A binder for this site on the cyanobacterial immunity protein Imm1 faces a mixed chemical problem. Acidic side chains lie close to nonpolar ones and to exposed backbone, and every polar group that gives up water on binding needs a new partner. Everything said here about structures and binding comes from computational prediction, not from measurement.

Target sequence: MFVSKLYTDNWTGNRNEENFIENPNWQQIKTAICELDGNTKTLVSLEVDDESYMMIGGGNAGKYIVTATLDNEVFYSLLYPVDYEIAKSDISAKNNNLSIFYQALINANNNNVNSSNEQKLIVGGQVGNYSDKVCVNLPQCLIAAITFAESGELEPLFSWEEDESLVTV

Starting design: MKRLEVLDVFEFTVPKSEIDFDASVEAQVKRVFRQEARENRPLHYRFMNPPSDHLNLMEIDEDDDYLYVRVTKVKIL

In silico complex, binder last:
């Protein structure tokens, strides 16, 4: 595994109990992501080192935010797929296991046509409104996580948008 | 008419001896912020991945030996 440290939060009121696992295996990572509930467990961090890490947050109503950096300078957000038929074709041609996961993603997307422009999520213990374009589901989250954990890469079949989070005044 | 609500403030200092003034000072300060905030993963996340109605504003001041940095998280009302 490229990931050497797994962080999870655990909120009791205003207090957070930090949990770290050194050199996690995939089952520990998958369990941590699946336990996100957008309430008491709101953030998972998959850390290769101090410069390369993926953060996964939310979990309320099956919605997640996935962000990552490879160099601690440029940060990316995972985008919910809008062109899933093209991505489905690529997955089917390349990998049967990813095809199964991506088919589940496409089926979930087809069943949820109407949504608000923003979603209310709790991540890192703070409530906020997030654009629908960055609110992904559990299958997409798990695919992004395993690719990062095993290779240190952003899943190339997904779309990632570069973020600017700090404005110098 | 927009209104802003201050949600959080993160302050730190950088010795000028650690800065290469022949390169982007802003980029180097942003990197220090990302490292300093990382000691608290939830706080770091909230500053690095703001919701669509939040902004993080970075102000840099200085004296002879130090840069003084303030990052303010605001909510757009």
């Amino acid at each position: 595994m490229f990931v050497s440290k797994l962080y999870t939060d655990n909120w009791t009121g205003n207090r957070n109990e930090e949990n770290f696992i050194e050199n996690p295996n995939w089952q520990q990572i998958k369990t941590a992501i699946c336990e996100l509930d957008g309430n008491t467990k709101t953030l998972v961090s998959l850390e290769v080192d101090d410069e390369s890490y993926m953060m996964i947050g939310g979990g309320n109503a099956g919605k997640y935010i996935v962000t990552a950096t490879l160099d601690n300078e440029v940060f990316y957000s995972l985008l919910y797929p809008v062109d899933y038929e093209i991505a489905k074709s690529d997955i089917s041609a390349k990998n049967n296991n990813l095809s199964i996961f991506y088919q589940a993603l496409i089926n979930a997307n087809n069943n949820n046509v109407n949504s608000s422009n923003e979603q209310k999520l709790i991540v890192g213990g703070q409530v906020g409104n997030y654009s629908d374009k960055v609110c992904v589901n559990l299958p997409q989250c798990l695919i992004a996580a395993i690719t990062f954990a095993e290779s240190g890469e952003l899943e190339p079949l997904f779309s990632w948008e570069e973020d600017e989070s700090l404005v110098t005044v | 008419m927009k209104r802003l609500e201050v949600l959080d403030v993160f302050e730190f200092t950088v010795p000028k001896s650690e800065i290469d003034f022949d390169a982007s000072v802003e980029a180097q300060v942003k990197r220090v912020f990302r490292q300093e905030a990382r000691e608290n993963r939830p706080l770091h996340y909230r500053f690095m991945n703001p919701p669509s109605d939040h902004l993080n504003l970075m102000e840099i001041d200085e004296d002879d030996d130090y840069l003084y940095v303030r990052v303010t998280k605001v909510k757009i009302l």

The starting design is a 77-residue minibinder. Its first helix faces the target around E47, E73 and L166, a long loop crosses toward Y130, and its second strand pairs with the target's C-terminal strand. Substitutions always refer to the binder, and each mutant is built on, and compared with, the best design so far.

The first mutant, R34→Q with H44→R, is predicted to diminish binding. Q34 still touches target N72 and F75 but loses the hydrogen bond to the N72 backbone and the contact with E73. R44 gains a salt bridge to target E47 while giving up histidine's hydrogen bond to Y53 and its contact with M55. The new charge pair apparently does not cover these losses.

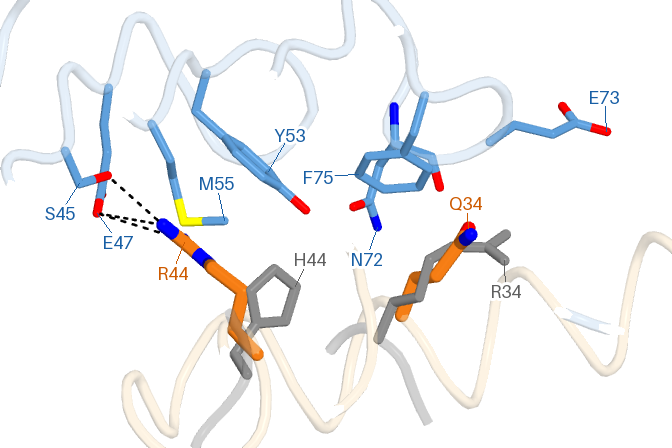
R34→Q and H44→R near target E47, Y53, N72 and F75, with old side chains gray, new ones orange and target residues blue. Only one of the repeated predictions is pictured each time, with dashes for its possible hydrogen bonds; the description keeps to bonds found in a majority of the models.

R31→K with M48→Y is predicted to be advantageous, and this mutant becomes the best design so far. Lysine only grazes target E51, D71 and E73, where arginine made salt bridges and a backbone hydrogen bond. Y48 loses a backbone hydrogen bond to target S165 but lies against M55 as well as F75. The pose shifts, and binder S52 gains contacts with target Y130 and S131. The gain may come from the ring or from this reseating.

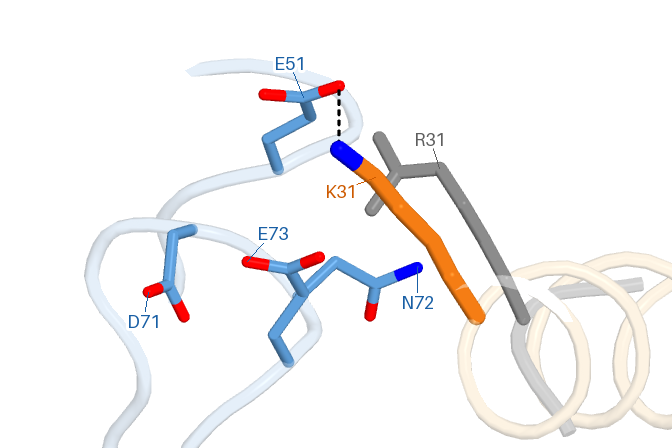
R31→K beside target E51, D71, N72 and E73.

H44→L with P51→G is predicted to destabilize the complex severely. Position 44 trades target W11 and G124 for M55, while G51 hardly reaches the target where proline rested on G128 and Y130. The pose moves again. Glycine removes both a packing surface and a restraint on the backbone, which may loosen the loop.

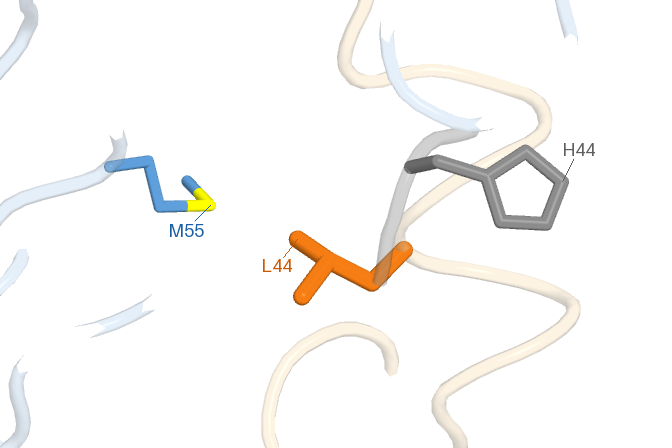
H44→L near target M55, with the old binder laid onto the new pose.

Combining N49→Q and M58→Q is predicted to be highly damaging. Beforehand, N49 hydrogen-bonds to target T67 and Y130, and M58 pairs with the backbone of V167 and V169 while touching T168. The mutant cannot be placed reliably on the target, so there are no new contacts to explain the result.

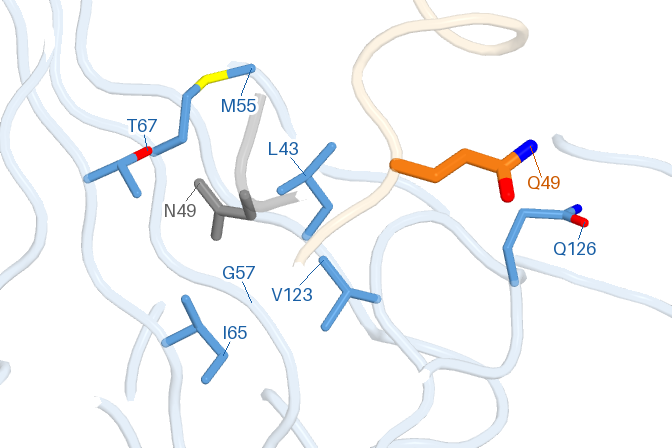
N49→Q near target L43, M55, I65 and T67, with the mutant laid onto the earlier design's pose.

A27→K with N49→I is predicted to boost binding, and both substitutions are carried forward. Isoleucine gives up the hydrogen bond to target T67, keeps the backbone bond to Y130, and settles among L43, M55, I65 and V123. A branched hydrocarbon plausibly suits this nonpolar pocket better than an amide. K27 only brushes target E73, though its charge may help near this acidic surface. Nearby, binder F47 gains contact with target Y7, and R46 pairs with E47 while approaching the like-charged K5.

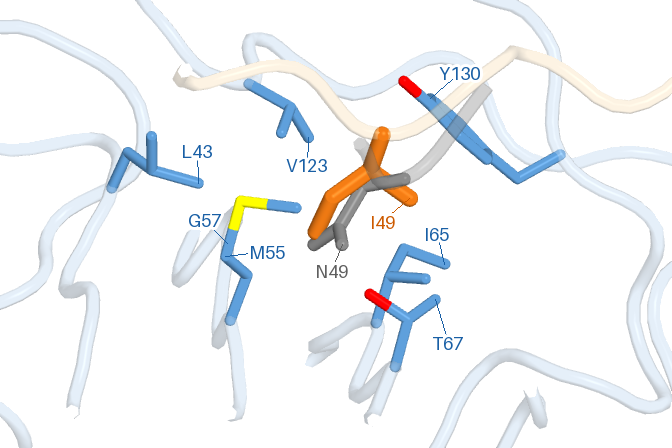
N49→I among target L43, M55, I65, T67, V123 and Y130.

A23→G with P50→L is predicted to diminish binding sharply. Position 23 has no lasting target contact in either form, and L50 sits more closely against target S165 than proline did. However, binder R46 loses its salt bridge to target E47, and F47 leaves Y7. Both substitutions free the backbone, so a less well ordered binder is a possible cause.

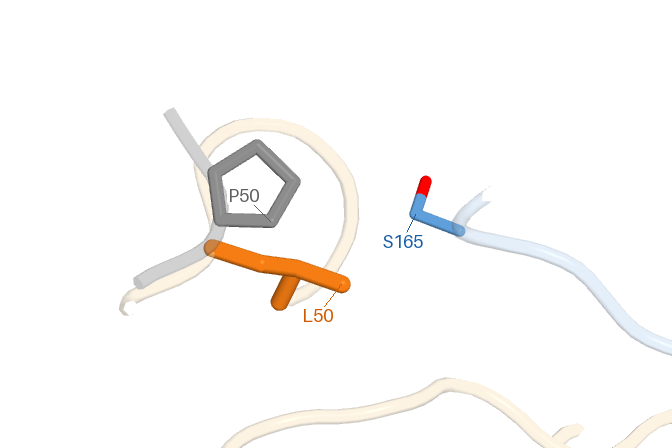
P50→L beside target S165.

L43→P with N56→L is predicted to stabilize the complex, making this mutant the best design so far. P43 drops leucine's contact with target W11. L56 keeps asparagine's backbone pairing with target S165 and V167 and its contact with L166, while binder P50 moves against S165. The contacts explain little here, but proline may stiffen the loop, and leucine is a natural neighbor for target L166.

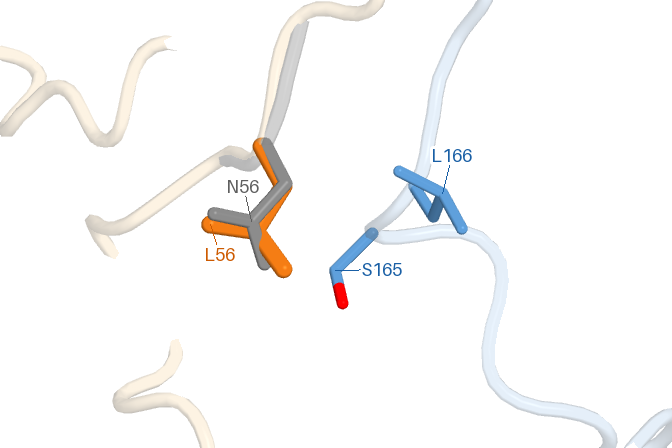
N56→L beside target S165 and L166.

The mutant with R46→Q and F47→Y is predicted to be damaging. Q46 escapes target K5 but gives up the E47 salt bridge, turning to Q126 and the V127 backbone. Y47 holds no stable contact, whereas phenylalanine covered target Y7, F20, L43, S45 and M55. The added hydroxyl may be hard to accommodate there, or the change at 46 may redirect the loop.

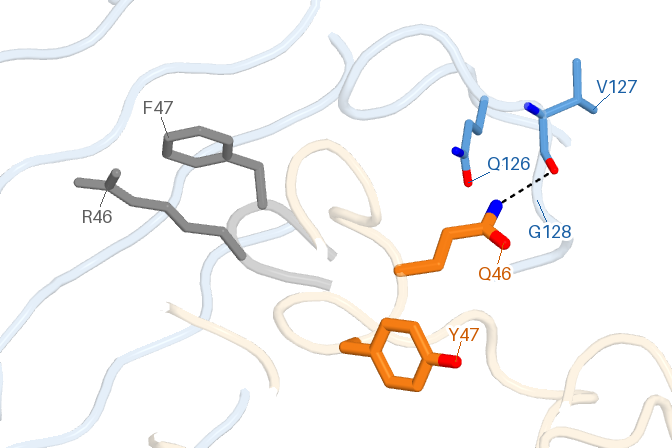
F47→Y and R46→Q with target Q126, V127 and G128, the old binder laid onto the new pose.

K27→A with K30→N is predicted to destabilize the complex greatly. Position 27 stays at the fringe of target E73. K30 lay along target L166 and hydrogen-bonded to its backbone, while the shorter N30 bonds to the E73 backbone instead. The helix thus loses a link to the C-terminal strand, along with positive charge that probably complements the site.

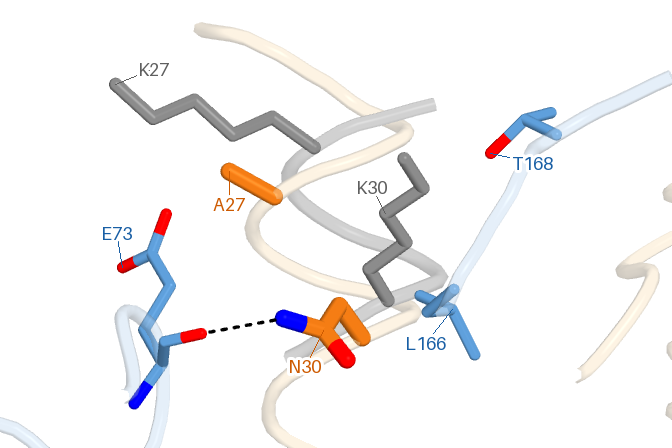
K30→N and K27→A near target E73, L166 and T168.

Together, V6→A and Y48→M are predicted to diminish binding considerably. Position 6 is away from the interface. Methionine actually touches more than tyrosine did, reaching target Y53 and F75 as well as M55, but binder F47 loses target Y7 and L43. Tyrosine may help to position its neighbor, or the smaller A6 may weaken the binder's own fold.

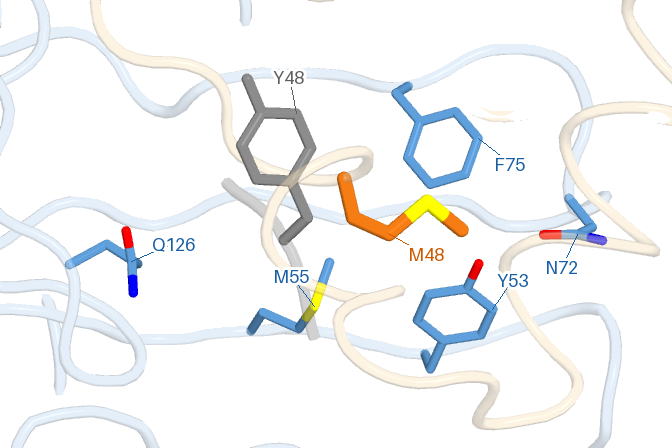
Y48→M near target Y53, M55 and F75.

F33→W with L57→Y is predicted to be very damaging. The larger residues keep the same partners, target L166 and V169 respectively. Meanwhile, binder K30 and K31 lose their hydrogen bonds to the backbone of target L166 and D71. The extra bulk may nudge the helix out of place.

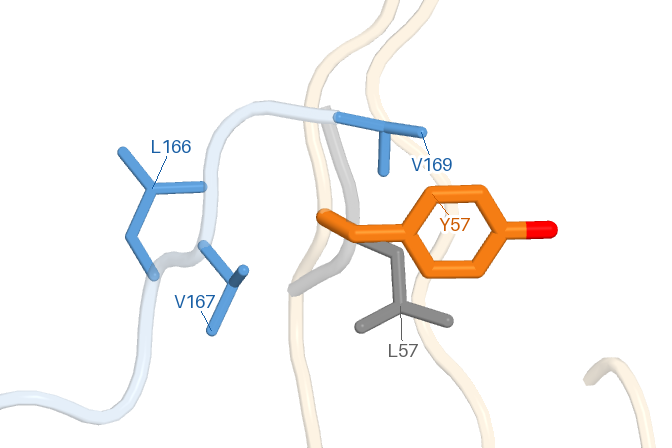
L57→Y beside target L166, V167 and V169.

For P50→E with K73→S, the complex is predicted to be strongly destabilized. Binder position 73 stays clear of the target. E50 exchanges proline's contact with target S165 for glancing approaches to T67, D163 and S165. A carboxylate near D163 may be repelled, but since the leucine mutant also fares poorly, losing proline's rigidity could be the common cause.

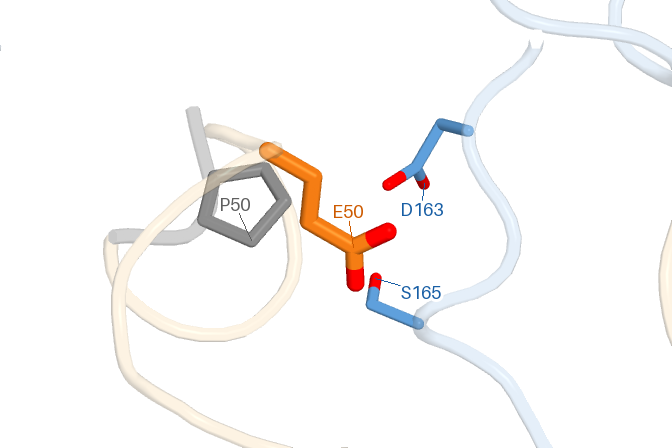
P50→E near target D163 and S165.

K31→A with I49→K is predicted to diminish binding steeply. In the best design so far, K31 forms a salt bridge with target E51, bonds to the D71 backbone and touches E73, all of which alanine loses. K49 keeps the backbone bond to target Y130 and lies by I65 and T67, but leaves L43, M55 and V123. A charge in this nonpolar pocket is probably costly, although either substitution could account for the drop.

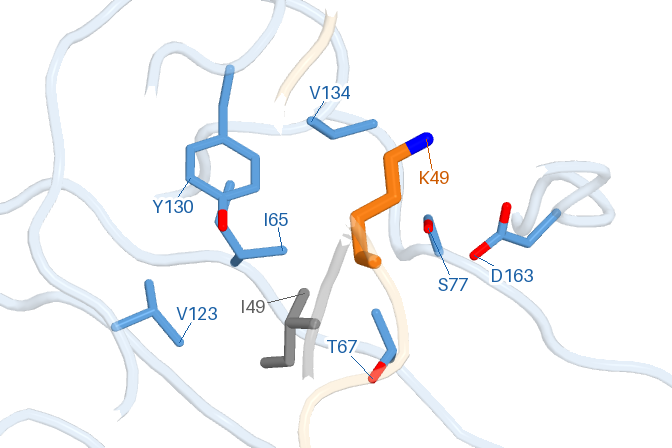
I49→K among target I65, T67, V123 and Y130.

R34→Q paired with R38→Q is predicted to be severely damaging. Q34 stays against target N72 and F75 without the earlier hydrogen bond. Q38 bonds to target Y53 and N72 but forfeits the E47 salt bridge, and binder F47 and I49 both slip off target L43. Neutral amides appear to be poor replacements for arginines facing this acidic region.

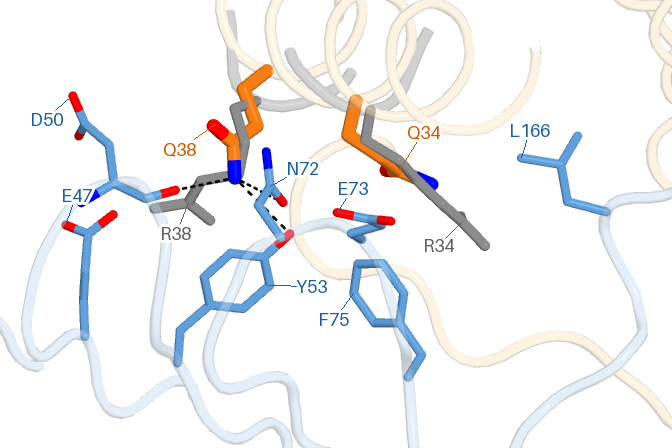
R38→Q and R34→Q near target E47, Y53, N72 and F75.

K27→A with M58→F is predicted to destabilize the complex markedly. A27 loses even the faint contact with target E73. F58 preserves the backbone pairing with target V167 and V169, but its side chain lies on L166 instead of T168. The pose shifts and binder F47 leaves target Y7, suggesting that the rigid ring may fit less well than methionine, though the lost lysine could also matter.

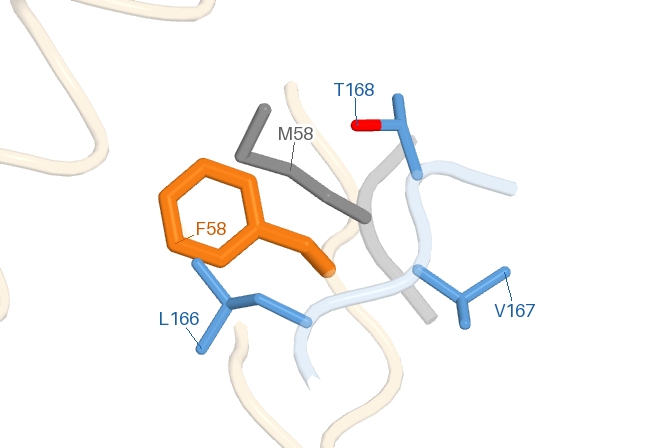
M58→F beside target L166, V167 and T168.

F47→D with D53→E is predicted to diminish binding. Aspartate still reaches target L43 and M55 but abandons Y7, F20 and S45, and a small charged group is probably a poor cover for that largely nonpolar surface. E53 remains hydrogen-bonded to target N129, through that residue's backbone, and looks like the milder change.

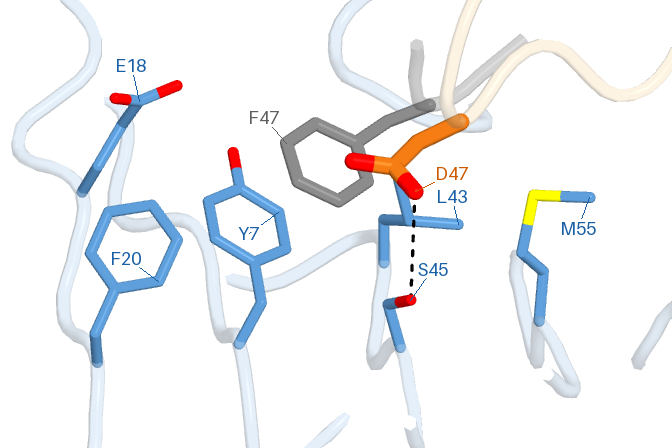
F47→D near target Y7, F20, L43, S45 and M55.

K31→L with S52→H is predicted to be highly damaging. Leucine cannot make lysine's salt bridge to target E51 or its hydrogen bond to D71. H52 retains backbone pairing with target N129 and reaches E118, but loses serine's contacts with Y130 and S131, including the bond to the S131 backbone. A small hydroxyl side chain may simply fit this spot better.

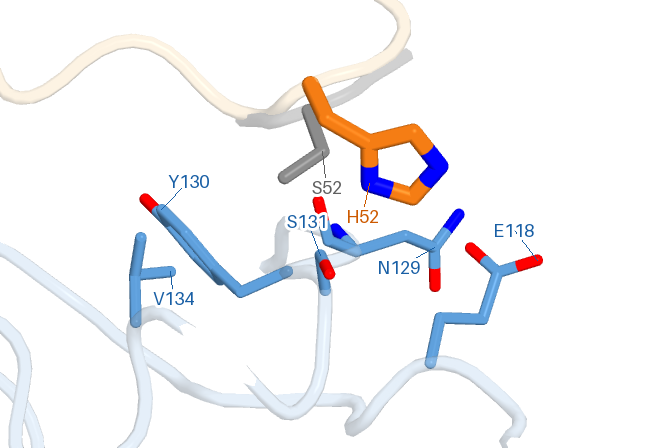
S52→H near target E118, N129, Y130 and S131.

The best design overall carries A27→K, R31→K, L43→P, M48→Y, N49→I and N56→L. It is predicted to bind far better than the starting design, and its interface is modelled with confidence.

Final design: MKRLEVLDVFEFTVPKSEIDFDASVEKQVKKVFRQEARENRPPHYRFYIPPSDHLLLMEIDEDDDYLYVRVTKVKIL

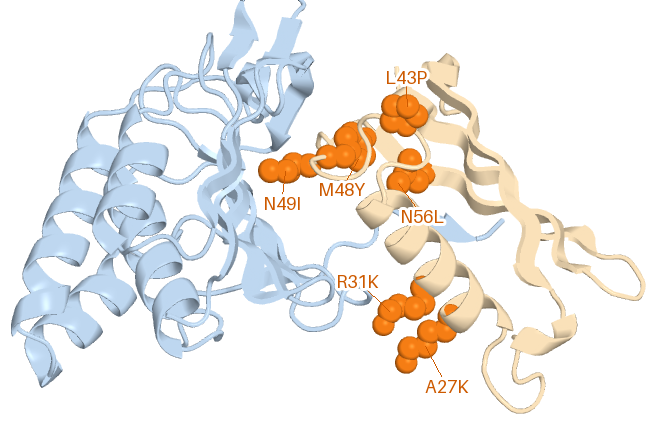
The whole final complex, with the target pale blue, the binder pale orange and side chains that differ from the start as orange spheres.

Because substitutions come in pairs, what this target wants at any single position remains an inference. The predictions favor nonpolar anchors in the binder's loop: F47 over target Y7, F20, L43 and M55, and I49 among L43, M55, I65 and V123. Around these they favor Y48, prolines at 43, 50 and 51, and a small hydrogen-bonding S52 beside target N129 to S131.

On the helix they favor long, positive side chains, with K30 reaching the target L166 backbone, K31 at E51, R34 at N72 and R38 at E47, and possibly K27 near E73. The second strand should keep its backbone pairing with target S165, V167 and V169, using flexible nonpolar residues such as L56, L57 and M58.

The predictions argue against polar or charged replacements at 47 and 49, removing the loop prolines, neutralizing the helix, and adding bulk at 33, 52, 57 or 58. A new contact at the substituted position is not enough, since several mutants gain one and are still predicted to bind less well.